A minibinder against a RelE/StbE family toxin

The target is a type II toxin-antitoxin system mRNA interferase toxin of the RelE/StbE family, from Candidatus Paceibacterota.

Target sequence: MQIVYLPKTKKHLKKIDKKYLPRIFEAIELLVKTPDSGKSLVGRLHGKRSLKVWPYRVVYSIQPKQSLIVIEAVQHRKDIYR

Starting binder sequence: MKAKSSSDRLVRMPLNIIVYTDYGIPVRIRYRDGIITIHWRDDGRERIRLRFPLDGDITRDQIAAMIWIGLDIADRIDDRLDKQ

Folding the sequences together gives this model.
Amino acid sequence: MQIVYLPKTKKHLKKIDKKYLPRIFEAIELLVKTPDSGKSLVGRLHGKRSLKVWPYRVVYSIQPKQSLIVIEAVQHRKDIYR
Amino acid sequence: MKAKSSSDRLVRMPLNIIVYTDYGIPVRIRYRDGIITIHWRDDGRERIRLRFPLDGDITRDQIAAMIWIGLDIADRIDDRLDKQ
């Protein structure tokens, strides 16, 4: 499977304390082995998953037909939206 | 040695990553056979950047640095295109 970072995630990642970046990227890459490891989200985020990398969360989706894992947000747990 | 944080090191798992620019241009990051490549198209030309870990091992920090470089390349493309 291939990991795809959507354009908006560049801005998210630039706001992150750089000491957490290696752990965040490692956790994202491990999704190749276990894509379903993130918690399934509900409501407006139905169809997306959240991977916890404290104090941040990674919101992602899986596109199994294209063999893609799409990274949609990387934000502090209290700042997930707007 | 770091507290056994490397029980399943990324060096044993191939990386296949795309970072998209705001204009939909892919910046591709791969790790395979001890070589990290960053590959992108810029101004109609293919660009490639190679990195060879000296001892054949790649660490969590080195992978993060290469992903960050890919993000920086994507930003530089966006900055250039925003001004045209």
């Amino acid at each position: 499977m291939q990991i795809v970072y959507l354009p908006k995630t560049k801005k998210h990642l630039k706001k992150i304390d750089k000491k957490y970046l290696p752990r965040i990227f490692e956790a994202i890459e491990l999704l190749v082995k276990t894509p379903d490891s993130g918690k399934s989200l509900v409501g407006r985020l139905h169809g997306k998953r959240s991977l916890k990398v404290w104090p941040y969360r990674v919101v992602y989706s899986i596109q199994p037909k294209q063999s893609l894992i799409v990274i949609e947000a990387v934000q502090h747990r209290k700042d997930i939206y707007r | 040695m770091k507290a056994k944080s490397s029980s399943d090191r990324l060096v044993r798992m191939p990386l296949n990553i795309i970072v998209y620019t705001d204009y939909g241009i892919p910046v591709r990051i791969r790790y395979r056979d001890g070589i990290i490549t960053i590959h992108w198209r810029d101004d109609g030309r293919e660009r490639i950047r190679l990195r060879f870990p000296l001892d054949g091992d790649i660490t969590r920090d080195q992978i993060a640095a290469m992903i960050w470089i890919g993000l920086d390349i994507a930003d530089r493309i966006d900055d250039r295109l925003d001004k045209q």

All structures and outcomes here are computed predictions, untested by experiment.

1. Per the model, Met13 to Thr probably does not alter affinity. In a binder loop, methionine touches target Leu30 and Lys33, whereas the shorter threonine makes no lasting contact, so this patch appears dispensable. The starting design remains the current lead, against which variants are built and judged until one surpasses it.

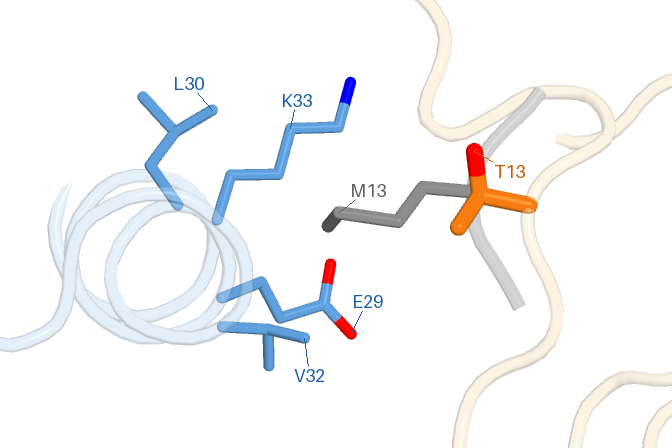
Met13 to Thr near target Glu29, Leu30, Val32 and Lys33, with the old side chain gray, the new one orange and target residues blue. These views use one predicted model apiece and draw its polar contacts as dashes; a bond that most other predictions lack is treated as absent in the text.

2. The model says Ile17 to Tyr with Val19 to Gln greatly weakens the interface. Both original residues extend from the binder's first strand onto target Tyr5, with Ile17 also reaching target Glu29 and Val19 target Lys10. The variant cannot be placed reliably. Added bulk or polarity may disturb this packing, though neither mutation is isolated.

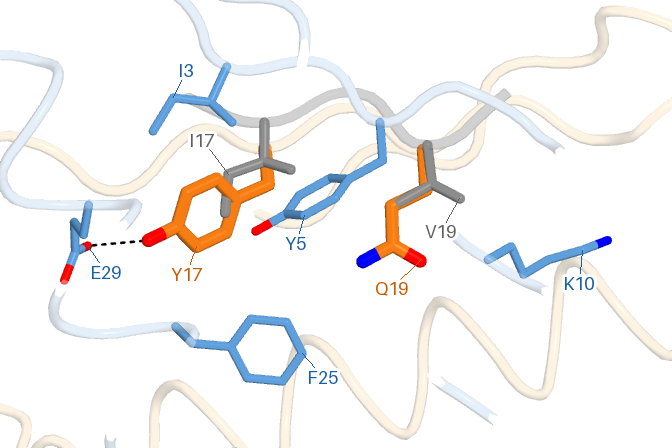
Ile17 to Tyr and Val19 to Gln, with target Ile3, Tyr5, Lys10, Phe25 and Glu29.

3. Introduced into this binder, Asn16 to Ser is a predicted setback. The asparagine hydrogen-bonds to target Gln2 while its backbone pairs with target Ile3. Serine leaves the pose uncertain, perhaps because it is too short to reach Gln2 as well.

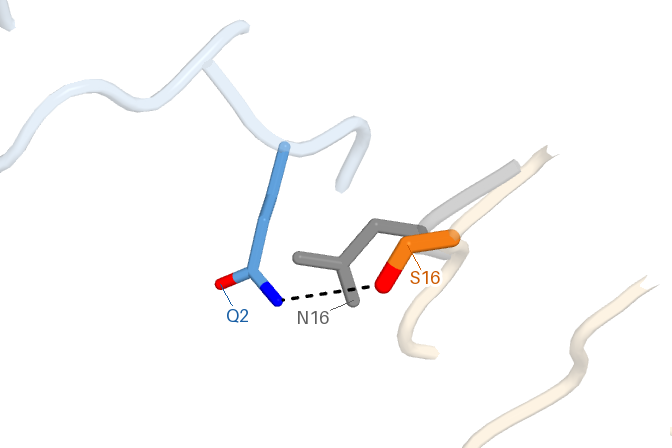
Asn16 to Ser beside target Gln2.

4. Introducing Ile18 to Arg and Ala74 to Tyr sharply decreases predicted affinity. Binder Ile18 lies against target Gln2 and forms backbone hydrogen bonds with target Ile3 and Tyr5, while Ala74, in the binder's first helix, meets target Lys10. No dependable pose emerges. Losing a strand-favoring residue or crowding the lysine could each be responsible.

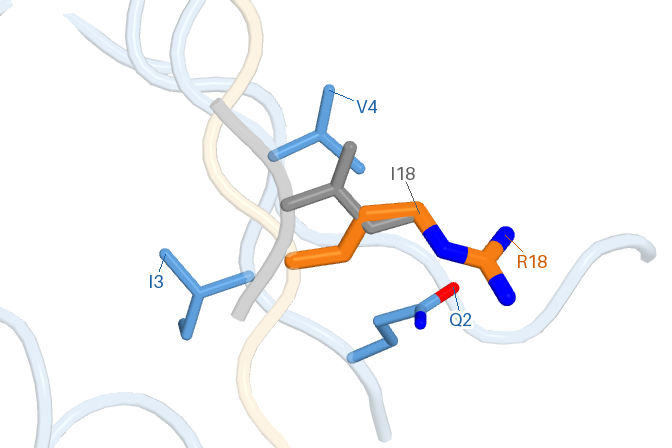
Ile18 to Arg, with the variant overlaid on the earlier pose, near target Gln2, Ile3 and Val4.

5. With Leu15 to Asn, the binder is predicted to underperform the current lead. This leucine in the first strand rests against target Glu29, plausibly covering its hydrocarbon portion. A shorter, polar asparagine would do so less well, and the variant's placement is uncertain.

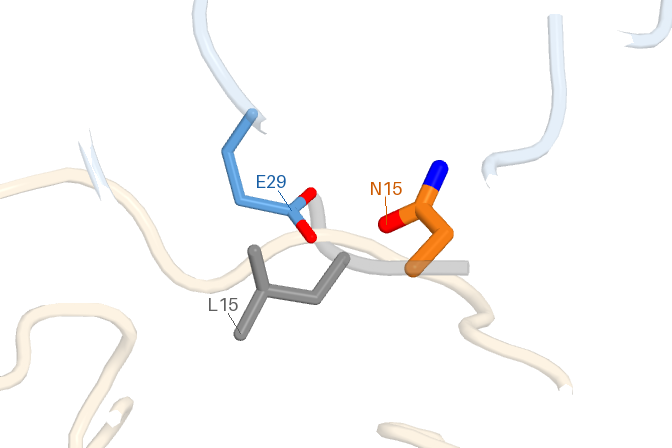
Leu15 to Asn beside target Glu29.

6. Bearing Asn16 to Leu, the binder is expected to bind much less strongly, and the model settles on no clear pose. Leucine resembles asparagine in size, but its side chain cannot hydrogen-bond to target Gln2. Together with the serine variant, this suggests that both polarity and reach matter.

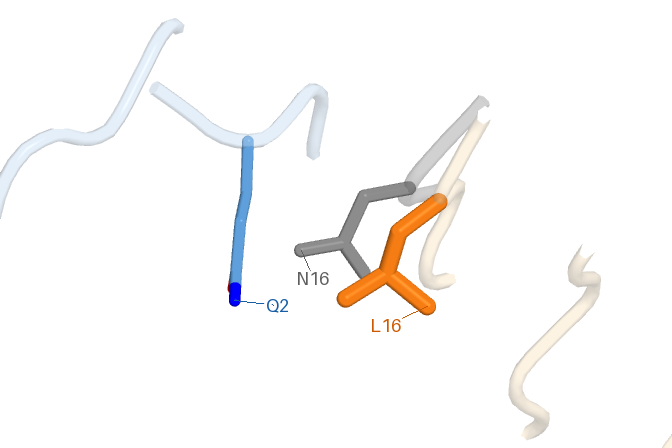
Asn16 to Leu beside target Gln2.

7. Per the model, Asp22 to Met with Ala64 to Leu probably lowers affinity greatly. Asp22, in a binder loop, forms a salt bridge with target Lys10, and the helical Ala64 fits against target Pro22 and Phe25. The variant has no reliable placement. Methionine removes the charge and leucine may overfill the space, but their effects cannot be separated.

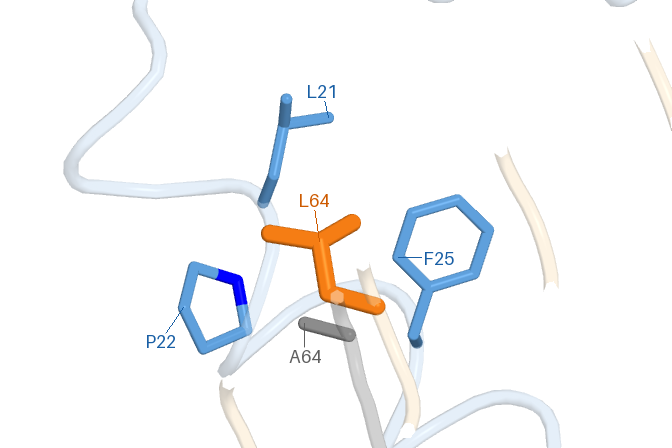
Ala64 to Leu, with target Leu21, Pro22 and Phe25.

8. The model says Asp22 to Tyr with Ala74 to Trp severely weakens the interface. Both binder positions originally contact target Lys10, so the pair removes a salt bridge and brings large rings into its neighborhood. Either may account for the unresolved pose.

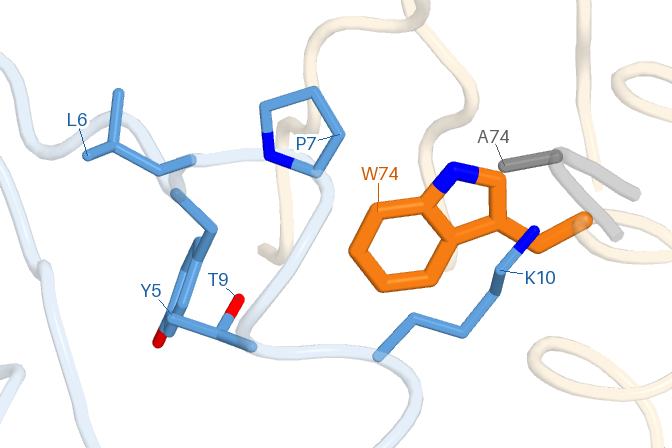
Ala74 to Trp, with target Tyr5, Leu6, Pro7, Thr9 and Lys10.

9. In this binder, Arg28 to Lys with Asp78 to Ala is a predicted setback for binding. Arg28, on the second strand, only grazes target Gln2, whereas the helical Asp78 forms a salt bridge with target Lys10. Losing that bridge seems the likelier cause, although the mutations come together and the new pose is uncertain.

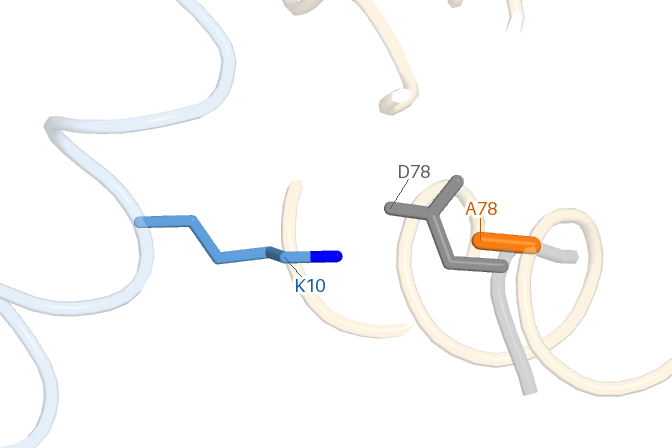
Asp78 to Ala beside target Lys10.

10. Introducing Arg60 to Lys leaves predicted affinity about the same. From the binder's helix, lysine keeps the contact with target Pro22 and the salt bridge to target Glu26. The close approach to the like-charged target Arg23 disappears without evident benefit. Either basic residue seems to serve, and Arg60 stays.

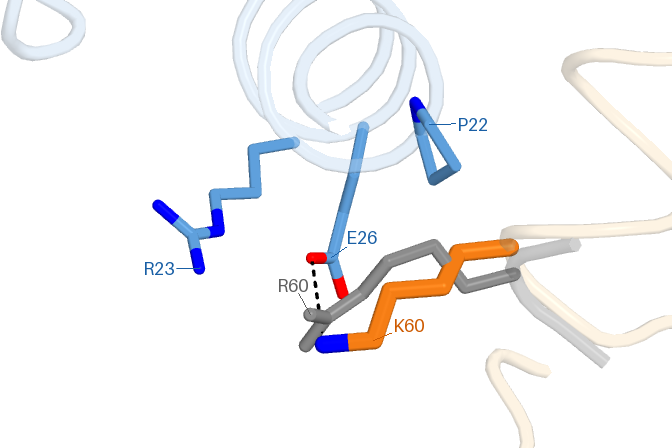
Arg60 to Lys, with target Pro22, Arg23 and Glu26.

11. With Trp68 to Val, the binder is predicted to fall far below the current lead. The tryptophan spreads across target Lys14, Lys18 and Leu21. Valine is short and branches next to the backbone, which suits a helix poorly. That may matter alongside the lost surface, though no trustworthy pose is available to show it.

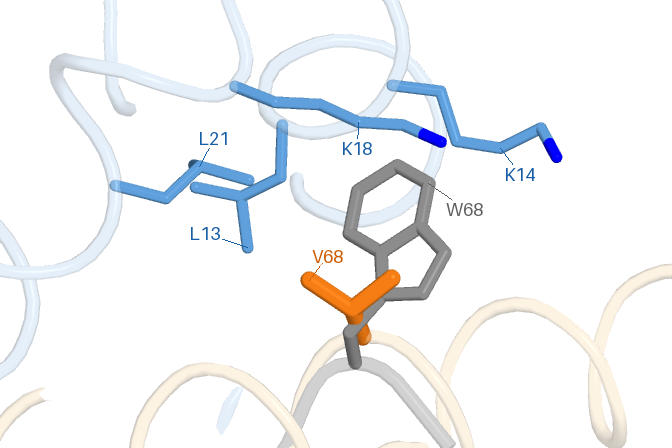
Trp68 to Val, with target Leu13, Lys14, Lys18 and Leu21.

12. Bearing Ile17 to Met and Leu71 to Asn, the binder is expected to bind far less strongly. Binder Ile17 contacts target Tyr5 and Glu29, and the helical Leu71 lies against target Lys10 and Leu13. A polar amide may be ill suited to the latter, hydrophobic contact, but the pose is unresolved and methionine could share the blame.

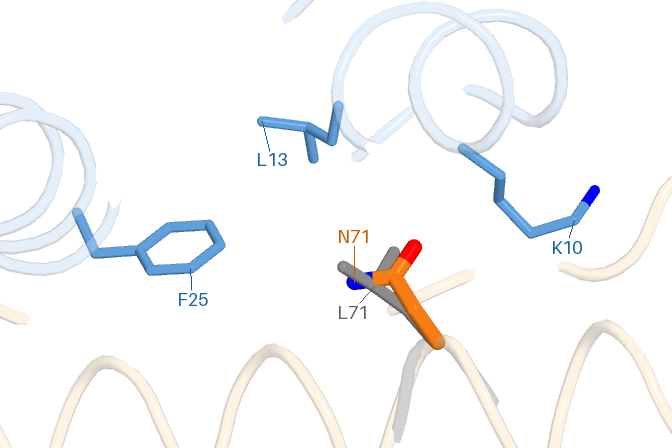
Leu71 to Asn, with the variant overlaid on the earlier pose, near target Lys10, Leu13 and Phe25.

13. Per the model, Tyr20 to Met probably boosts affinity greatly. At the end of the binder's first strand, methionine keeps the backbone hydrogen bonding to target Tyr5 and the contact with target Pro7, but gives up the one with target Val4. The contacts do not explain the gain, though a flexible side chain may let the paired strands settle more easily. This variant becomes the current lead.

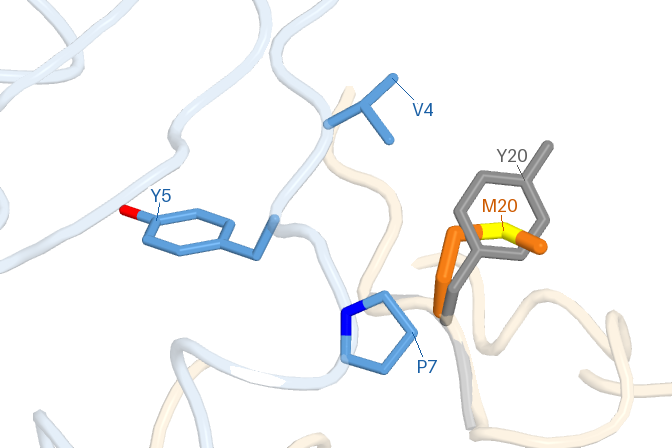
Tyr20 to Met, with target Val4, Tyr5 and Pro7.

14. The model says Asp78 to Leu greatly weakens the interface, leaving no credible pose. Leucine cannot form the salt bridge to target Lys10. Here the mutation stands alone, which supports the inference from variant 9 that the negative charge matters.

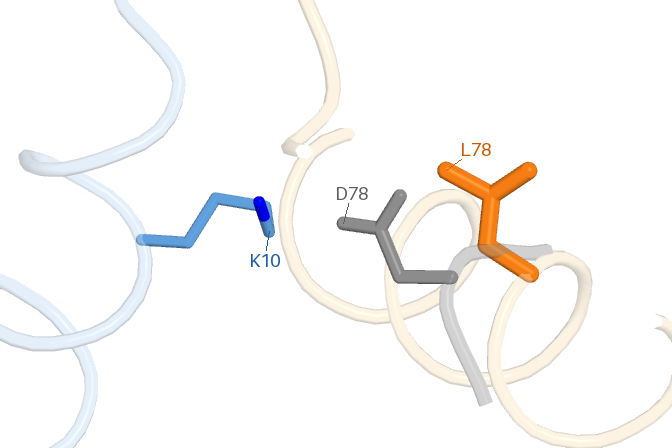
Asp78 to Leu, with the variant overlaid on the earlier pose, beside target Lys10.

15. Introduced together, Pro14 to Tyr and Ile17 to Ala are predicted to be neutral for binding. The loop proline has no steady contact, whereas tyrosine reaches target Val32 and Lys33. Alanine still touches target Tyr5 but loses target Glu29. Binder Ile67 also gains contact with target Tyr5, and binder Asp75 a salt bridge to target Lys10. Gains may offset losses, and neither mutation is kept.

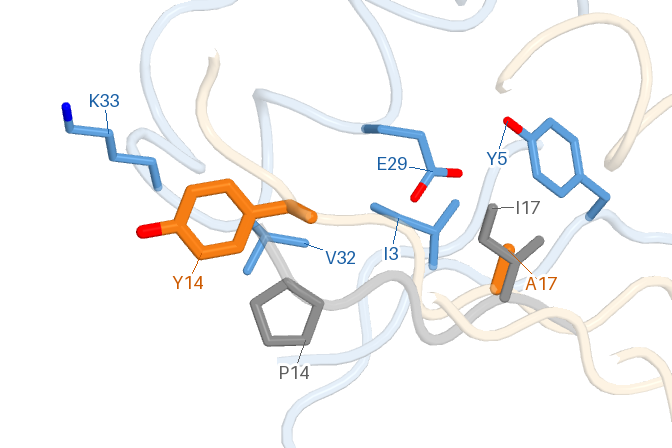
Ile17 to Ala and Pro14 to Tyr, with target Ile3, Tyr5, Glu29, Val32 and Lys33.

16. Introducing Ala64 to Gly decreases predicted affinity. Alanine's methyl group meets target Pro22 and Phe25, while glycine only brushes Phe25 and may loosen the binder's helix. Binder Asp75 trades packing against target Lys10 for a salt bridge, evidently without making up the loss. Ala64 stays.

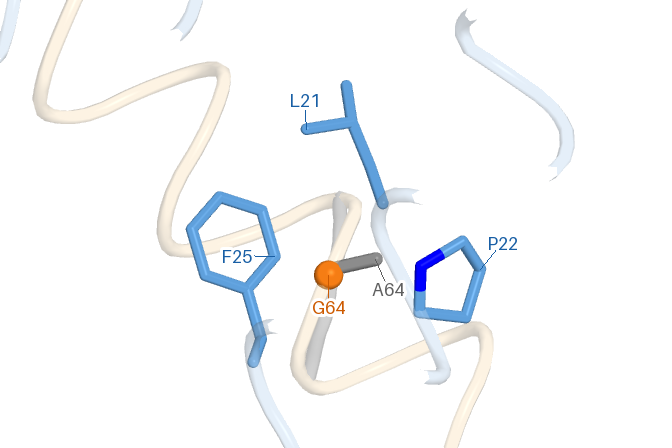
Ala64 to Gly, with target Leu21, Pro22 and Phe25.

17. With Asn16 to Asp and Ile63 to Asn, the binder is predicted to outperform the current lead. Aspartate preserves the hydrogen bond to target Gln2 and the backbone pairing with target Ile3. In the binder's helix, Ile63 scarcely reaches target Phe25, whereas asparagine hydrogen-bonds to target Glu29. Binder Asp22 switches its salt bridge from target Lys10 to Lys11, and binder Asp75 now bridges to Lys10 instead of just lying against it. Neither mutation can be credited alone, and both pass into the new lead.

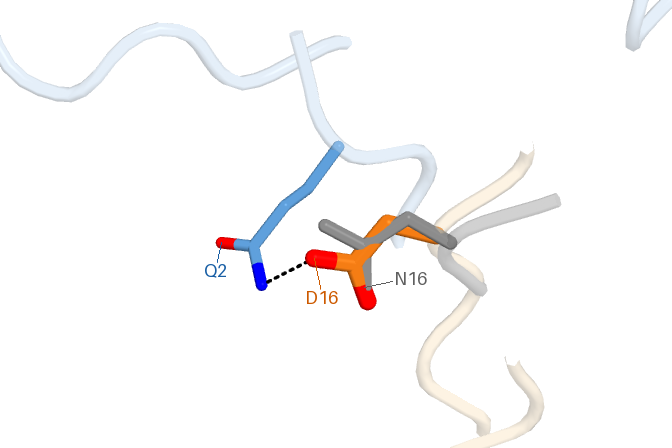
Asn16 to Asp beside target Gln2.

18. Bearing Trp68 to Gln, the binder is expected to bind about as strongly as before. Glutamine loses target Lys14 and Lys18 and only skims target Leu21. Binder Val19 also loses contact with target Tyr5, and binder Asp72 its salt bridge to target Lys14. The contacts do not explain this tolerance. Glutamine suits a helix better than valine does, and this lead may be more forgiving than the starting design. Trp68 stays.

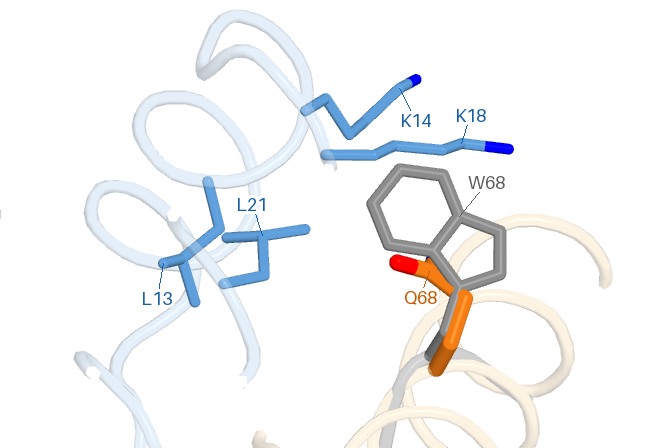
Trp68 to Gln, with target Leu13, Lys14, Lys18 and Leu21.

19. Per the model, Ser7 to Asp probably does not alter affinity. Neither residue in this binder loop makes steady contact with the target, so the added charge has no apparent partner. Binder Arg60 regains contact with target Pro22 to no clear effect, and Ser7 stays.

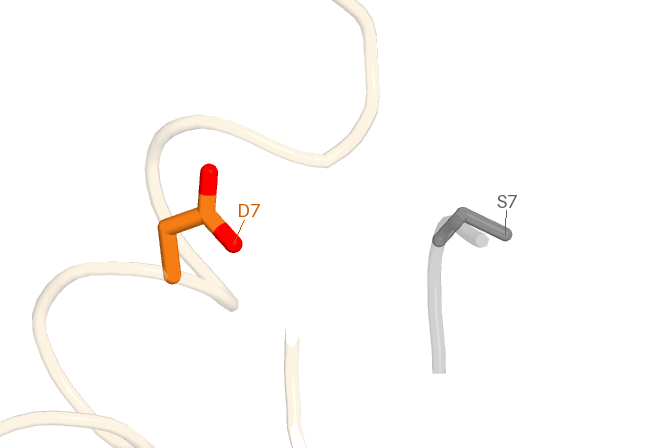
Ser7 to Asp, with the old binder overlaid on the new pose and no target residue near enough to draw.

The best design overall is variant 17, carrying Asn16 to Asp, Tyr20 to Met and Ile63 to Asn. It is predicted to bind far better than the starting design, with a confidently modelled interface.

Final binder sequence: MKAKSSSDRLVRMPLDIIVMTDYGIPVRIRYRDGIITIHWRDDGRERIRLRFPLDGDITRDQNAAMIWIGLDIADRIDDRLDKQ

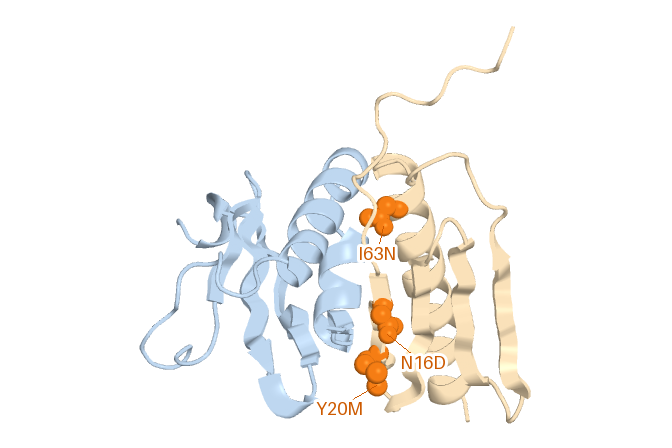
The whole final complex, with the target pale blue, the binder pale orange and side chains that differ from the start as orange spheres.

The predictions favor a binder strand that pairs with the target's backbone at Ile3 and Tyr5. Along it, they favor hydrophobic residues at binder positions 15 and 17 to 19, Asn or Asp at 16 to hydrogen-bond with target Gln2, and Met over Tyr at 20. On the binder's helix, they favor Ala64 against target Pro22 and Phe25, a basic residue at 60 facing target Glu26, and Asp78 facing target Lys10. Asp22, Asn63, Leu71 and Ala74 are also worth keeping, although they are tested only in pairs. Binder positions 7 and 13 appear tolerant, and 68 accepts Gln in the improved design.

The predictions argue against Asn at binder position 15, Ser or Leu at 16, Gly at 64, Val at 68 and loss of the charge at 78. With less certainty, they also disfavor bulky residues at 64 and 74.